The target is an ABM domain-containing protein from Pseudomonadota.

Target sequence: MTAMNVVHMRVKPGKEDDYVRLHQEMDIRSMPGGRNFWLIRSGERSFVVVGEWDSLEAMANARPAMVANLDKLRPLLEDLGGGRGLTEPWSGEVSLHVKP

Starting nanobody, numbered sequentially along the chain: QVQLQESGGGLVQPGGSLRLSCAASGSISLIYDMGWYRQPPGKQREWVATISSNGGTYYADSVKGRFAISRDNAKNTVYLQMNDLKPEDTAVYYCNAKTFRGQSWGQGTQVTVSS

Predicted starting complex, target first:
Amino acid sequence: MTAMNVVHMRVKPGKEDDYVRLHQEMDIRSMPGGRNFWLIRSGERSFVVVGEWDSLEAMANARPAMVANLDKLRPLLEDLGGGRGLTEPWSGEVSLHVKP
Amino acid sequence: QVQLQESGGGLVQPGGSLRLSCAASGSISLIYDMGWYRQPPGKQREWVATISSNGGTYYADSVKGRFAISRDNAKNTVYLQMNDLKPEDTAVYYCNAKTFRGQSWGQGTQVTVSS
Repeated sequence: MTAMNVVHMRVKPGKEDDYVRLHQEMDIRSMPGGRNFWLIRSGERSFVVVGEWDSLEAMANARPAMVANLDKLRPLLEDLGGGRGLTEPWSGEVSLHVKP
Repeated sequence: QVQLQESGGGLVQPGGSLRLSCAASGSISLIYDMGWYRQPPGKQREWVATISSNGGTYYADSVKGRFAISRDNAKNTVYLQMNDLKPEDTAVYYCNAKTFRGQSWGQGTQVTVSS
């Protein structure tokens, strides 16, 4: 069953282009069971990463590679505030997909 | 679910040291990072340090060179060694664990740096 992970991050002032470039350089195609990847810019320095996976198992197996990629991004991140830290994650199986 | 228990807070003089501990239990295999956060008096909680499941360590600028985060995998425990403590380090320190499904917080431990 299709699974997705979502991570909210805020980037330090002036690091937005570096942040996007690091994502472009990541080889997400090497992650078995990965389907699509989106980087959403939800504000000036606010970004949401969305990954689509074949299953929760595929996503869990990709964890070491996803952590390695996140480790490259952490120097560019600032605290989200409100006690959220550098990253605010969610994930789960897709319960409903409405197609046009 | 991940449960976190902090310890090691206390009163210390400027220039002193403390070591905080955070023991994790429950669904610990889902954790992708653990970290320390602090809430100074009258301020919002702020990030201090992170250790990733791959062992990478990361620090807020205000604590680089003074604080060191480490992990004992056998005990599922993360430590924050705090050296050269300053009055501005006074805060409640919270342990945090992030998983792909969300995050968990400890209850907090008070650190007070005062002459």

All structures and binding effects described here came from computation, and none was measured.

What Ser53→Ala/Tyr58→Ile produced in the first round was essentially unaltered predicted binding. Both positions lie in the nanobody's CDR2. Ser53 had only grazed Val67 on a target helix, and alanine packed against it. Tyr58 had hydrogen-bonded to the target's Asp71 and rested on Arg74; isoleucine gave up the bond but kept Arg74 and reached Leu86. The added nonpolar contact may have offset the lost polar one. The starting design stayed in place.

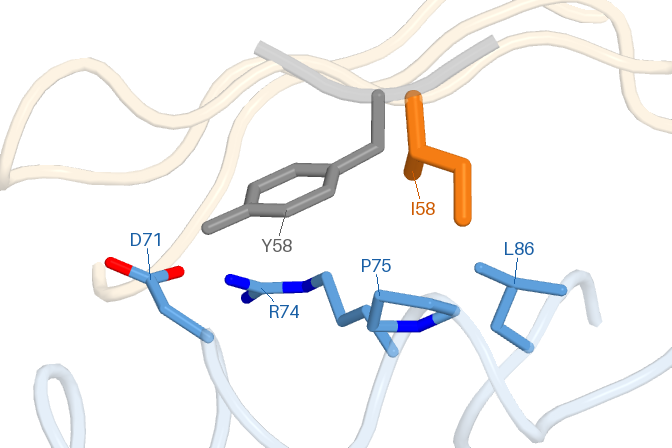
Tyr58→Ile near target Asp71, Arg74, Pro75 and Leu86, with the old side chain gray, the new one orange and the target's residues blue. Here and below, any dashes link polar atoms that lie close in one sampled model; some don't hold up in repeat predictions, and the text doesn't count them.

With Asn54→Gly/Tyr58→Trp in place, modelled binding was about the same as for the starting design. Asn54, also in CDR2, had bonded to the backbone of the target's Pro64 and packed on Val67, whereas glycine, with no side chain, scarcely brushed the helix. Tryptophan lay against the target's Asp71 and Arg74 without the tyrosine's hydrogen bond. Either both changes mattered little or they cancelled, and neither was kept.

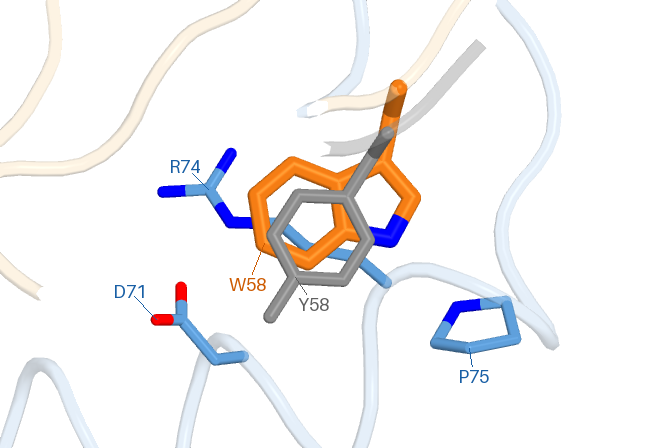
Tyr58→Trp beside target Asp71, Arg74 and Pro75.

The model suggested that Ser29→Tyr/Phe100→Leu did not appreciably affect recognition of the target. Position 29 in CDR1 bonded to the target's Arg63 through its backbone, which tyrosine could do as well as serine. In CDR3, leucine kept the phenylalanine's packing on target Arg63 and Met66 and added Met59 and Ala60, while retaining only part of the backbone bonding to Ser91. An aromatic ring seemed dispensable there, but the pair was not carried forward.

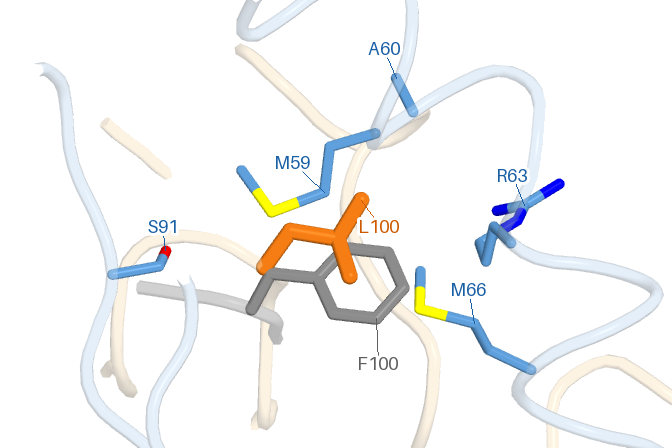
Phe100→Leu among target Met59, Ala60, Arg63, Met66 and Ser91.

Following Ser29→Pro/Gly102→Asp, the complex was predicted to be less stable. The nanobody could no longer be placed reliably, so there were no new contacts to read. Ser29 had made its backbone bond to the target's Arg63, and Gly102 in CDR3 had just skimmed Pro89. Proline restricts a backbone and replacing glycine removes flexibility, so either mutation might have distorted its loop.

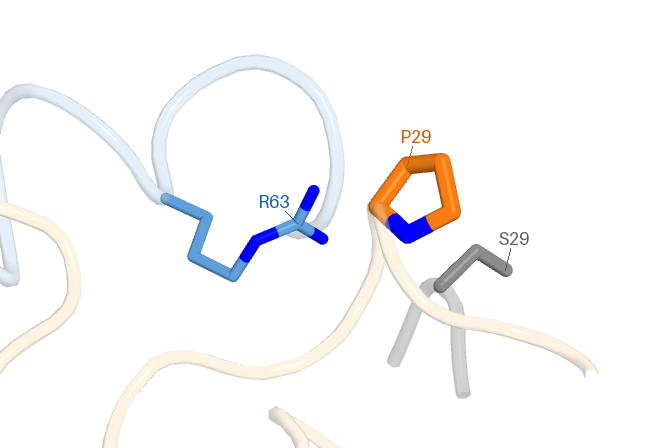
Ser29→Pro next to target Arg63.

Grafting Tyr32→Ser onto the starting design left its computed grip on the target about the same. This CDR1 tyrosine had packed on the target's Leu70 and Pro89 and hydrogen-bonded to Thr87, while the small serine made only glancing contact with Arg63 and Val67. The contacts do not explain why so much could be lost at so little cost. Tyrosine was retained.

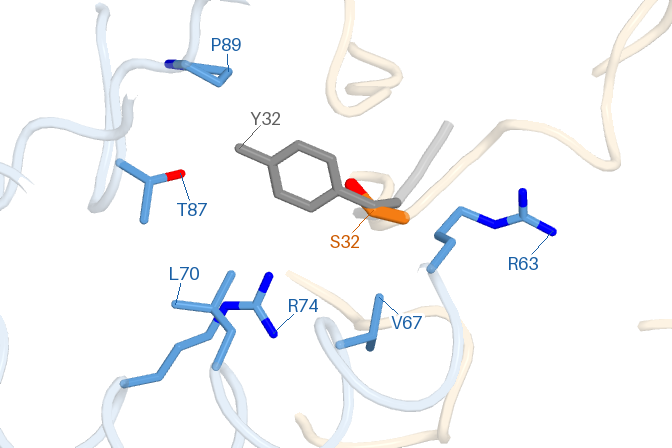
Tyr32→Ser with target Arg63, Val67, Leu70, Arg74, Thr87 and Pro89.

What Asp33→Gly produced was far weaker predicted binding. The CDR1 aspartate had formed a salt bridge with Arg74 on the target helix, and with glycine there no dependable binding mode emerged. Since this mutation came alone, it pointed to the charge pair as an anchor, although a floppier loop could also have contributed.

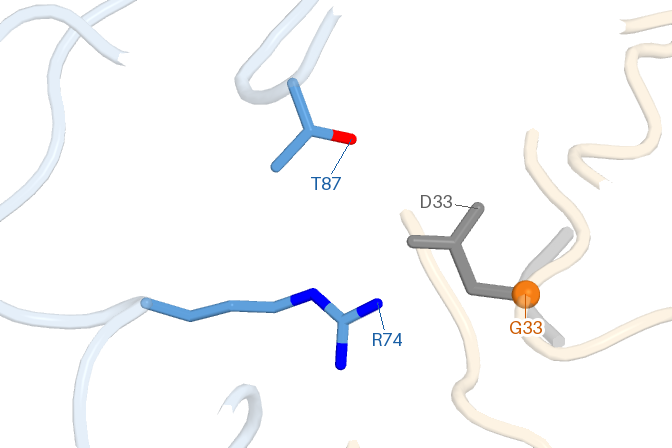
Asp33→Gly near target Arg74 and Thr87.

With Phe100→His in place, modelled binding was weaker than for the starting design. Phenylalanine had lain against the target's Arg63 and Met66, with its backbone bonded to strand residue Ser91. The histidine variant's position on the target was uncertain. Its more polar ring may have fitted that patch poorly, but without a trustworthy structure this remained a guess.

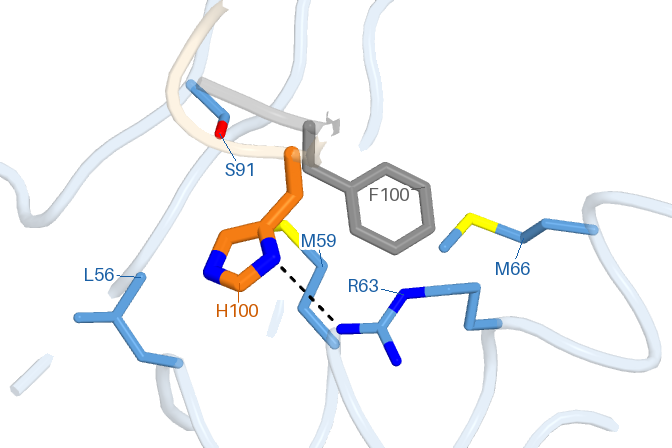
Phe100→His among target Leu56, Met59, Arg63, Met66 and Ser91.

The model suggested that Gly56→Ser enhanced recognition of the target. Neither residue at this CDR2 position made steady contact with it, but the neighbors shifted. The nanobody's Tyr58 gained packing on target Leu86, Ser52 and Tyr58 lost their hydrogen bonds to Asp71, and Asn54 left Val67. Those changes do not account for a gain; perhaps serine steadied the loop. This became the best design so far.

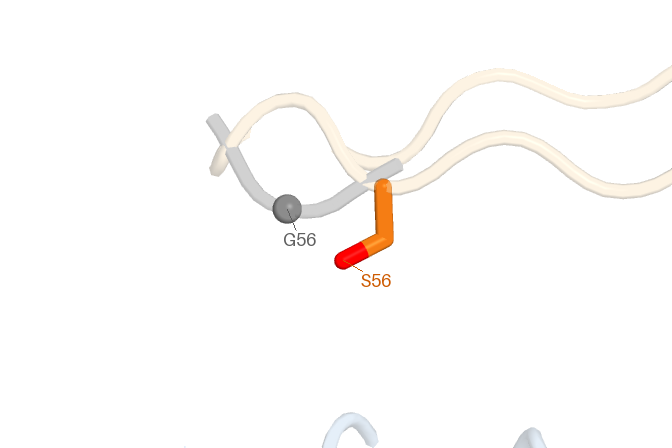
Gly56→Ser, with no target residue close enough to be drawn.

Following Lys98→Arg, the complex was predicted to be far less stable than with the best design so far. The CDR3 lysine had hydrogen-bonded to the backbone of Arg84 and Thr87 in a target loop and packed on Thr87 and Pro89. The arginine variant found no convincing placement. The charge was conserved, so the bulkier guanidinium group may have been hard to accommodate in this particular background.

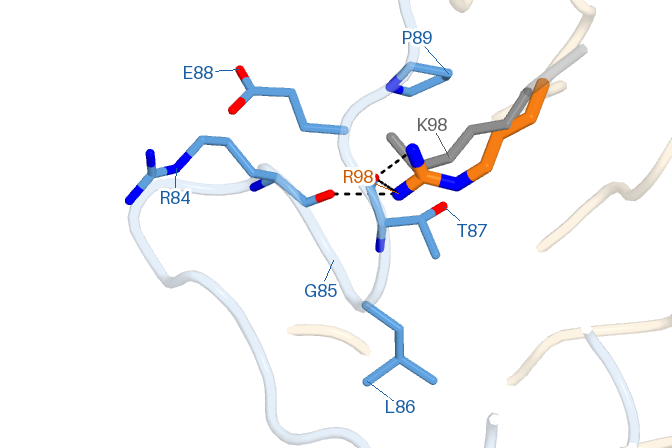
Lys98→Arg beside the target stretch from Arg84 to Pro89.

Grafting Ile31→Tyr onto the best design so far greatly loosened its computed grip. Ile31 in CDR1 had bonded to the target's Arg63 through its backbone, and the tyrosine variant could not be docked with any certainty. A side-chain swap need not break such a bond, so I suspect that the larger ring disturbed the shape of CDR1.

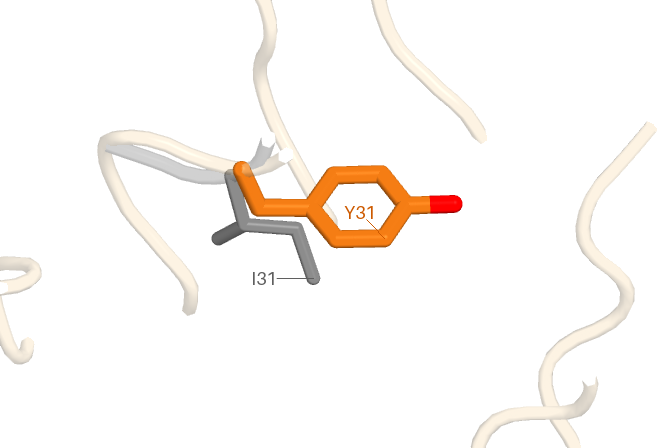
Ile31→Tyr, with no target residue near enough to be shown.

What Asn54→Gln produced was weaker predicted binding. In the Ser56 background, Asn54 had been hydrogen-bonding to the target's Asp71. The longer glutamine instead bonded to the backbone of Pro64 and packed on Val67 and Ala68. Letting go of Asp71 may have been costly in a design where the nanobody's Ser52 and Tyr58 had already lost their bonds to it.

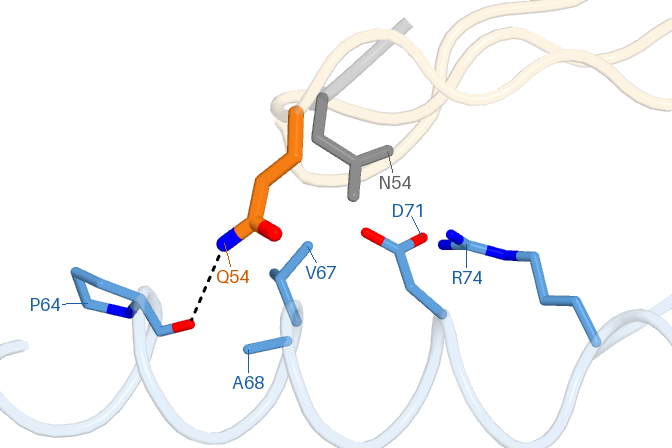
Asn54→Gln along target Pro64, Val67, Ala68, Asp71 and Arg74.

With Tyr58→Phe in place, modelled binding was far stronger than for the best design so far. Tyrosine had been packing on the target's Arg74 and Leu86; without the hydroxyl, the ring settled against Asp71, Arg74 and Pro75 on the helix. The nanobody's Ser52 regained its bond to Asp71, Asn54 returned to Val67, and framework Trp47 made a backbone bond to target Asp79, although Tyr37 and Lys98 lost some packing. The hydroxyl, no longer bonded to the target, had probably kept the ring from seating well. Phe58 was carried forward with Ser56.

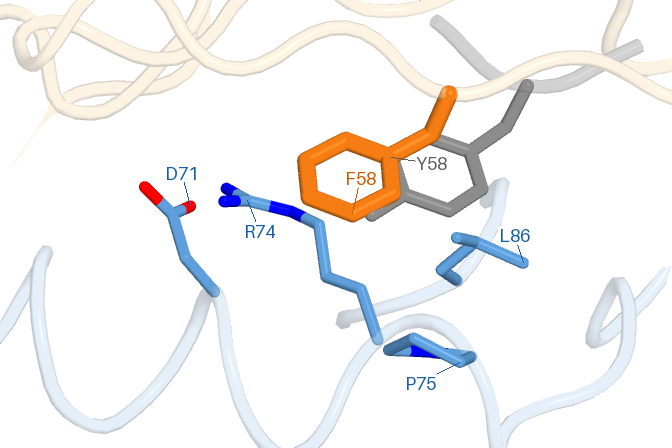
Tyr58→Phe against target Asp71, Arg74, Pro75 and Leu86.

The model suggested that Ser53→Asp/Phe58→Pro severely hindered recognition of the target. Where Ser53 had hardly touched the target's Val67, aspartate formed a salt bridge with Arg63. Proline, however, reached only Leu86, abandoning the ring's contacts with Asp71, Arg74 and Pro75. The nanobody's Ser56, which had engaged Asp71 in the Phe58 design, lost it, while Asn54 moved there from Val67 and Lys98 recovered some packing. Removing the ring was the likelier cause, though the pairing prevented a firm assignment.

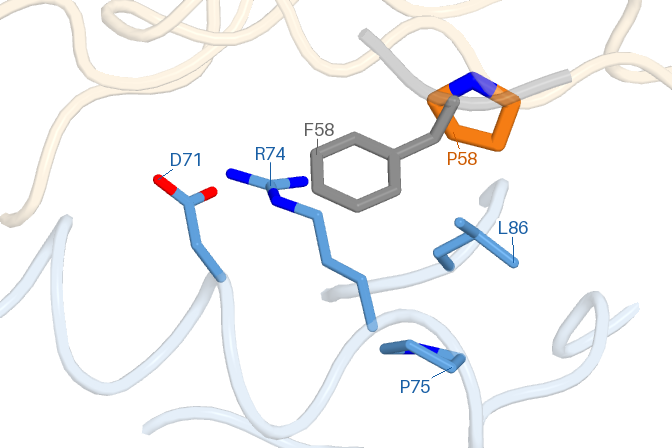
Phe58→Pro near target Asp71, Arg74, Pro75 and Leu86.

Following Asn54→Arg, the complex was predicted to be less stable. Asparagine had been bonded to the backbone of the target's Pro64 and packed on Val67. Arginine packed on Val67 and Ala68 and made a salt bridge with Asp71, but lost the backbone bond. Immobilizing a long, charged side chain has a cost, and it may also have competed with the nanobody's Ser52 and Ser56 for Asp71.

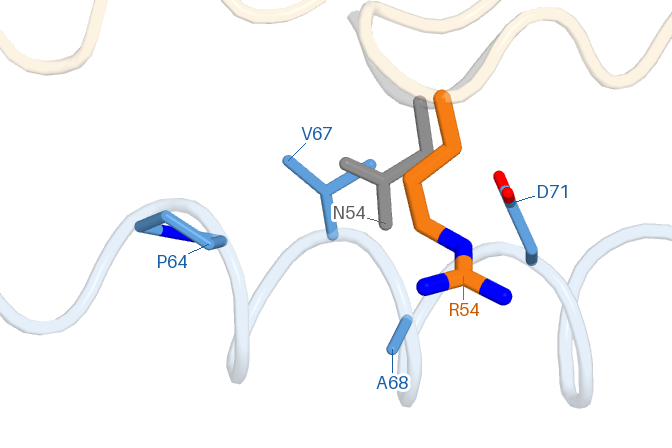
Asn54→Arg along target Pro64, Val67, Ala68 and Asp71.

Grafting Tyr32→Asp/Phe58→Pro onto the best design so far sharply loosened its computed grip. Tyr32 had by then been resting on the target's Arg63, and Phe58 on Asp71, Arg74 and Pro75. With both rings gone, no credible arrangement of the complex remained. Proline at 58 had now featured in two large losses, which made it the main suspect, but the new charge at 32 could not be cleared.

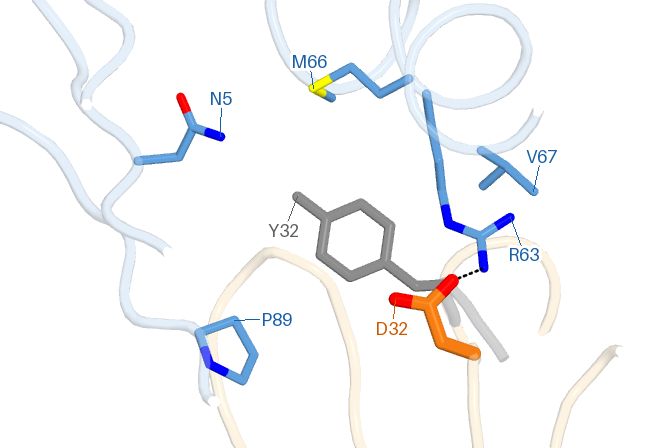
Tyr32→Asp with target Asn5, Arg63, Met66, Val67 and Pro89.

What Lys98→Gln produced was much weaker predicted binding. Glutamine packed on the target's Pro89 but lost the lysine's hydrogen bonds to the backbone of Arg84 and Thr87. Framework Trp105 also came away from target Gly83, while the nanobody's Tyr32 gained Val67. The shorter, neutral side chain presumably could not replace a long, positively charged donor reaching into that loop.

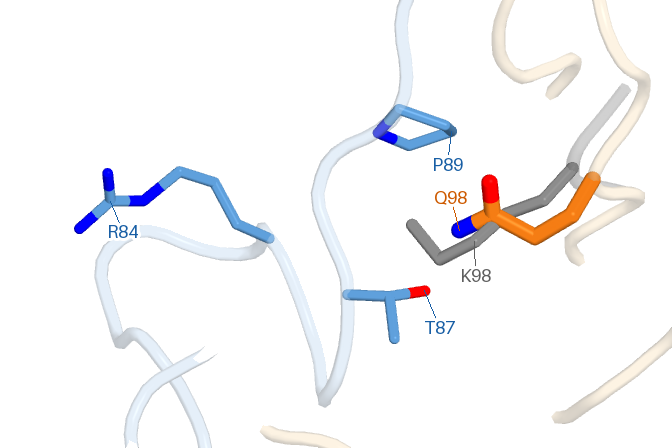
Lys98→Gln beside target Arg84, Thr87 and Pro89.

With Asn54→Gln/Lys98→Arg in place, modelled binding was stronger than for the best design so far. Glutamine kept the packing on target Val67 without the bond to Pro64. Arginine preserved the lysine's bonds to the Arg84 and Thr87 backbone and bonded further to Thr87. Framework Arg45 gained a backbone bond to target Gly82 and Tyr32 packed on Val67, while Phe100 lost Met66 and Trp105 lost Gly83. Each mutation had been unfavorable alone, but in a design that still carried Tyr58. Either Phe58 had changed how they fitted or they depended on each other. Both were kept.

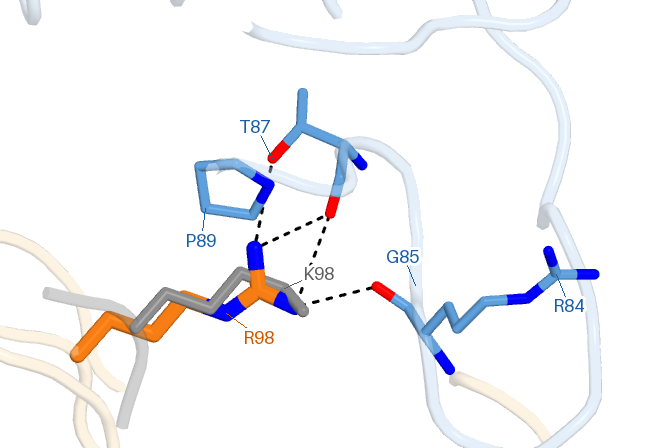
Lys98→Arg against target Arg84, Gly85, Thr87 and Pro89.

The model suggested that Asp33→Glu/Phe100→Asn enhanced recognition of the target. Glutamate maintained the salt bridge to the target's Arg74 with a longer reach. Phe100, whose remaining contact had been a backbone bond to target Ser91, gave way to an asparagine that hydrogen-bonded to Arg63, and framework Trp105 returned to Gly83. Since the ring had already left Met66, replacing it probably cost less than it had with histidine earlier. Neither mutation could be credited separately, and both were kept.

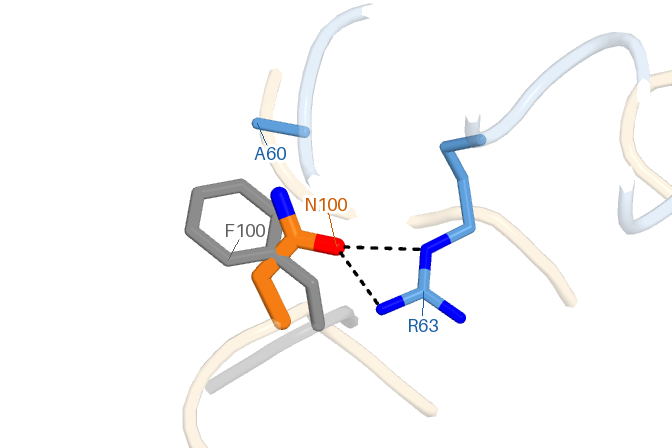
Phe100→Asn near target Ala60 and Arg63.

That design was the best overall. It carried Asp33→Glu/Asn54→Gln/Gly56→Ser/Tyr58→Phe/Lys98→Arg/Phe100→Asn, had a confidently modelled interface, and was predicted to bind far better than the start.

Final sequence: QVQLQESGGGLVQPGGSLRLSCAASGSISLIYEMGWYRQPPGKQREWVATISSQGSTFYADSVKGRFAISRDNAKNTVYLQMNDLKPEDTAVYYCNARTNRGQSWGQGTQVTVSS

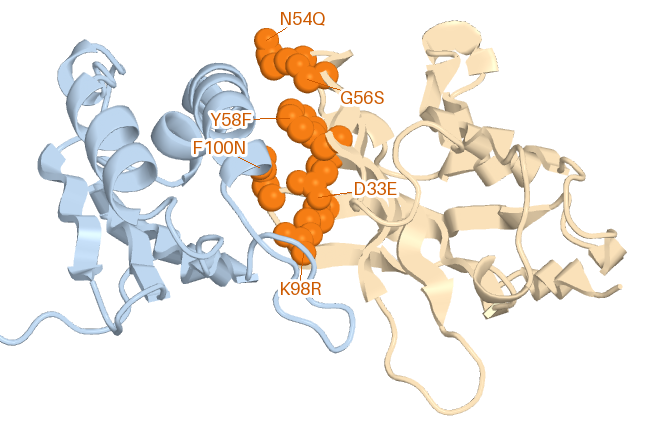
The whole final complex, with the target pale blue, the binder pale orange and the side chains that differ from the start as orange spheres.

Taken together, the predictions favored a binder that held both the target's helical face and the loop from Asp79 to Thr87. On the helix, they favored an acidic residue at binder position 33 for Arg74, phenylalanine at 58 against Asp71, Arg74 and Pro75, and serines at 52 and 56 bonding to Asp71. Neutral amides suited 54 and 100, where they finally met the target's Pro64 backbone and Arg63, while the nanobody's Tyr32 covered Arg63 and Val67. On the loop, they favored a long, basic donor at 98 for the Arg84 and Thr87 backbone, supported by framework Tyr37, Gln44, Arg45, Trp47 and Trp105 along the glycine-rich stretch.

The predictions disfavored glycine at binder position 33, glutamine at 98, tyrosine at 31, arginine at 54 and histidine at 100, as well as the pairs that put proline at 29 or 58. A new salt bridge was no guarantee of improvement, and Gln54 and Arg98 were favored only together and alongside Phe58, so those preferences should not be assumed to transfer to another background.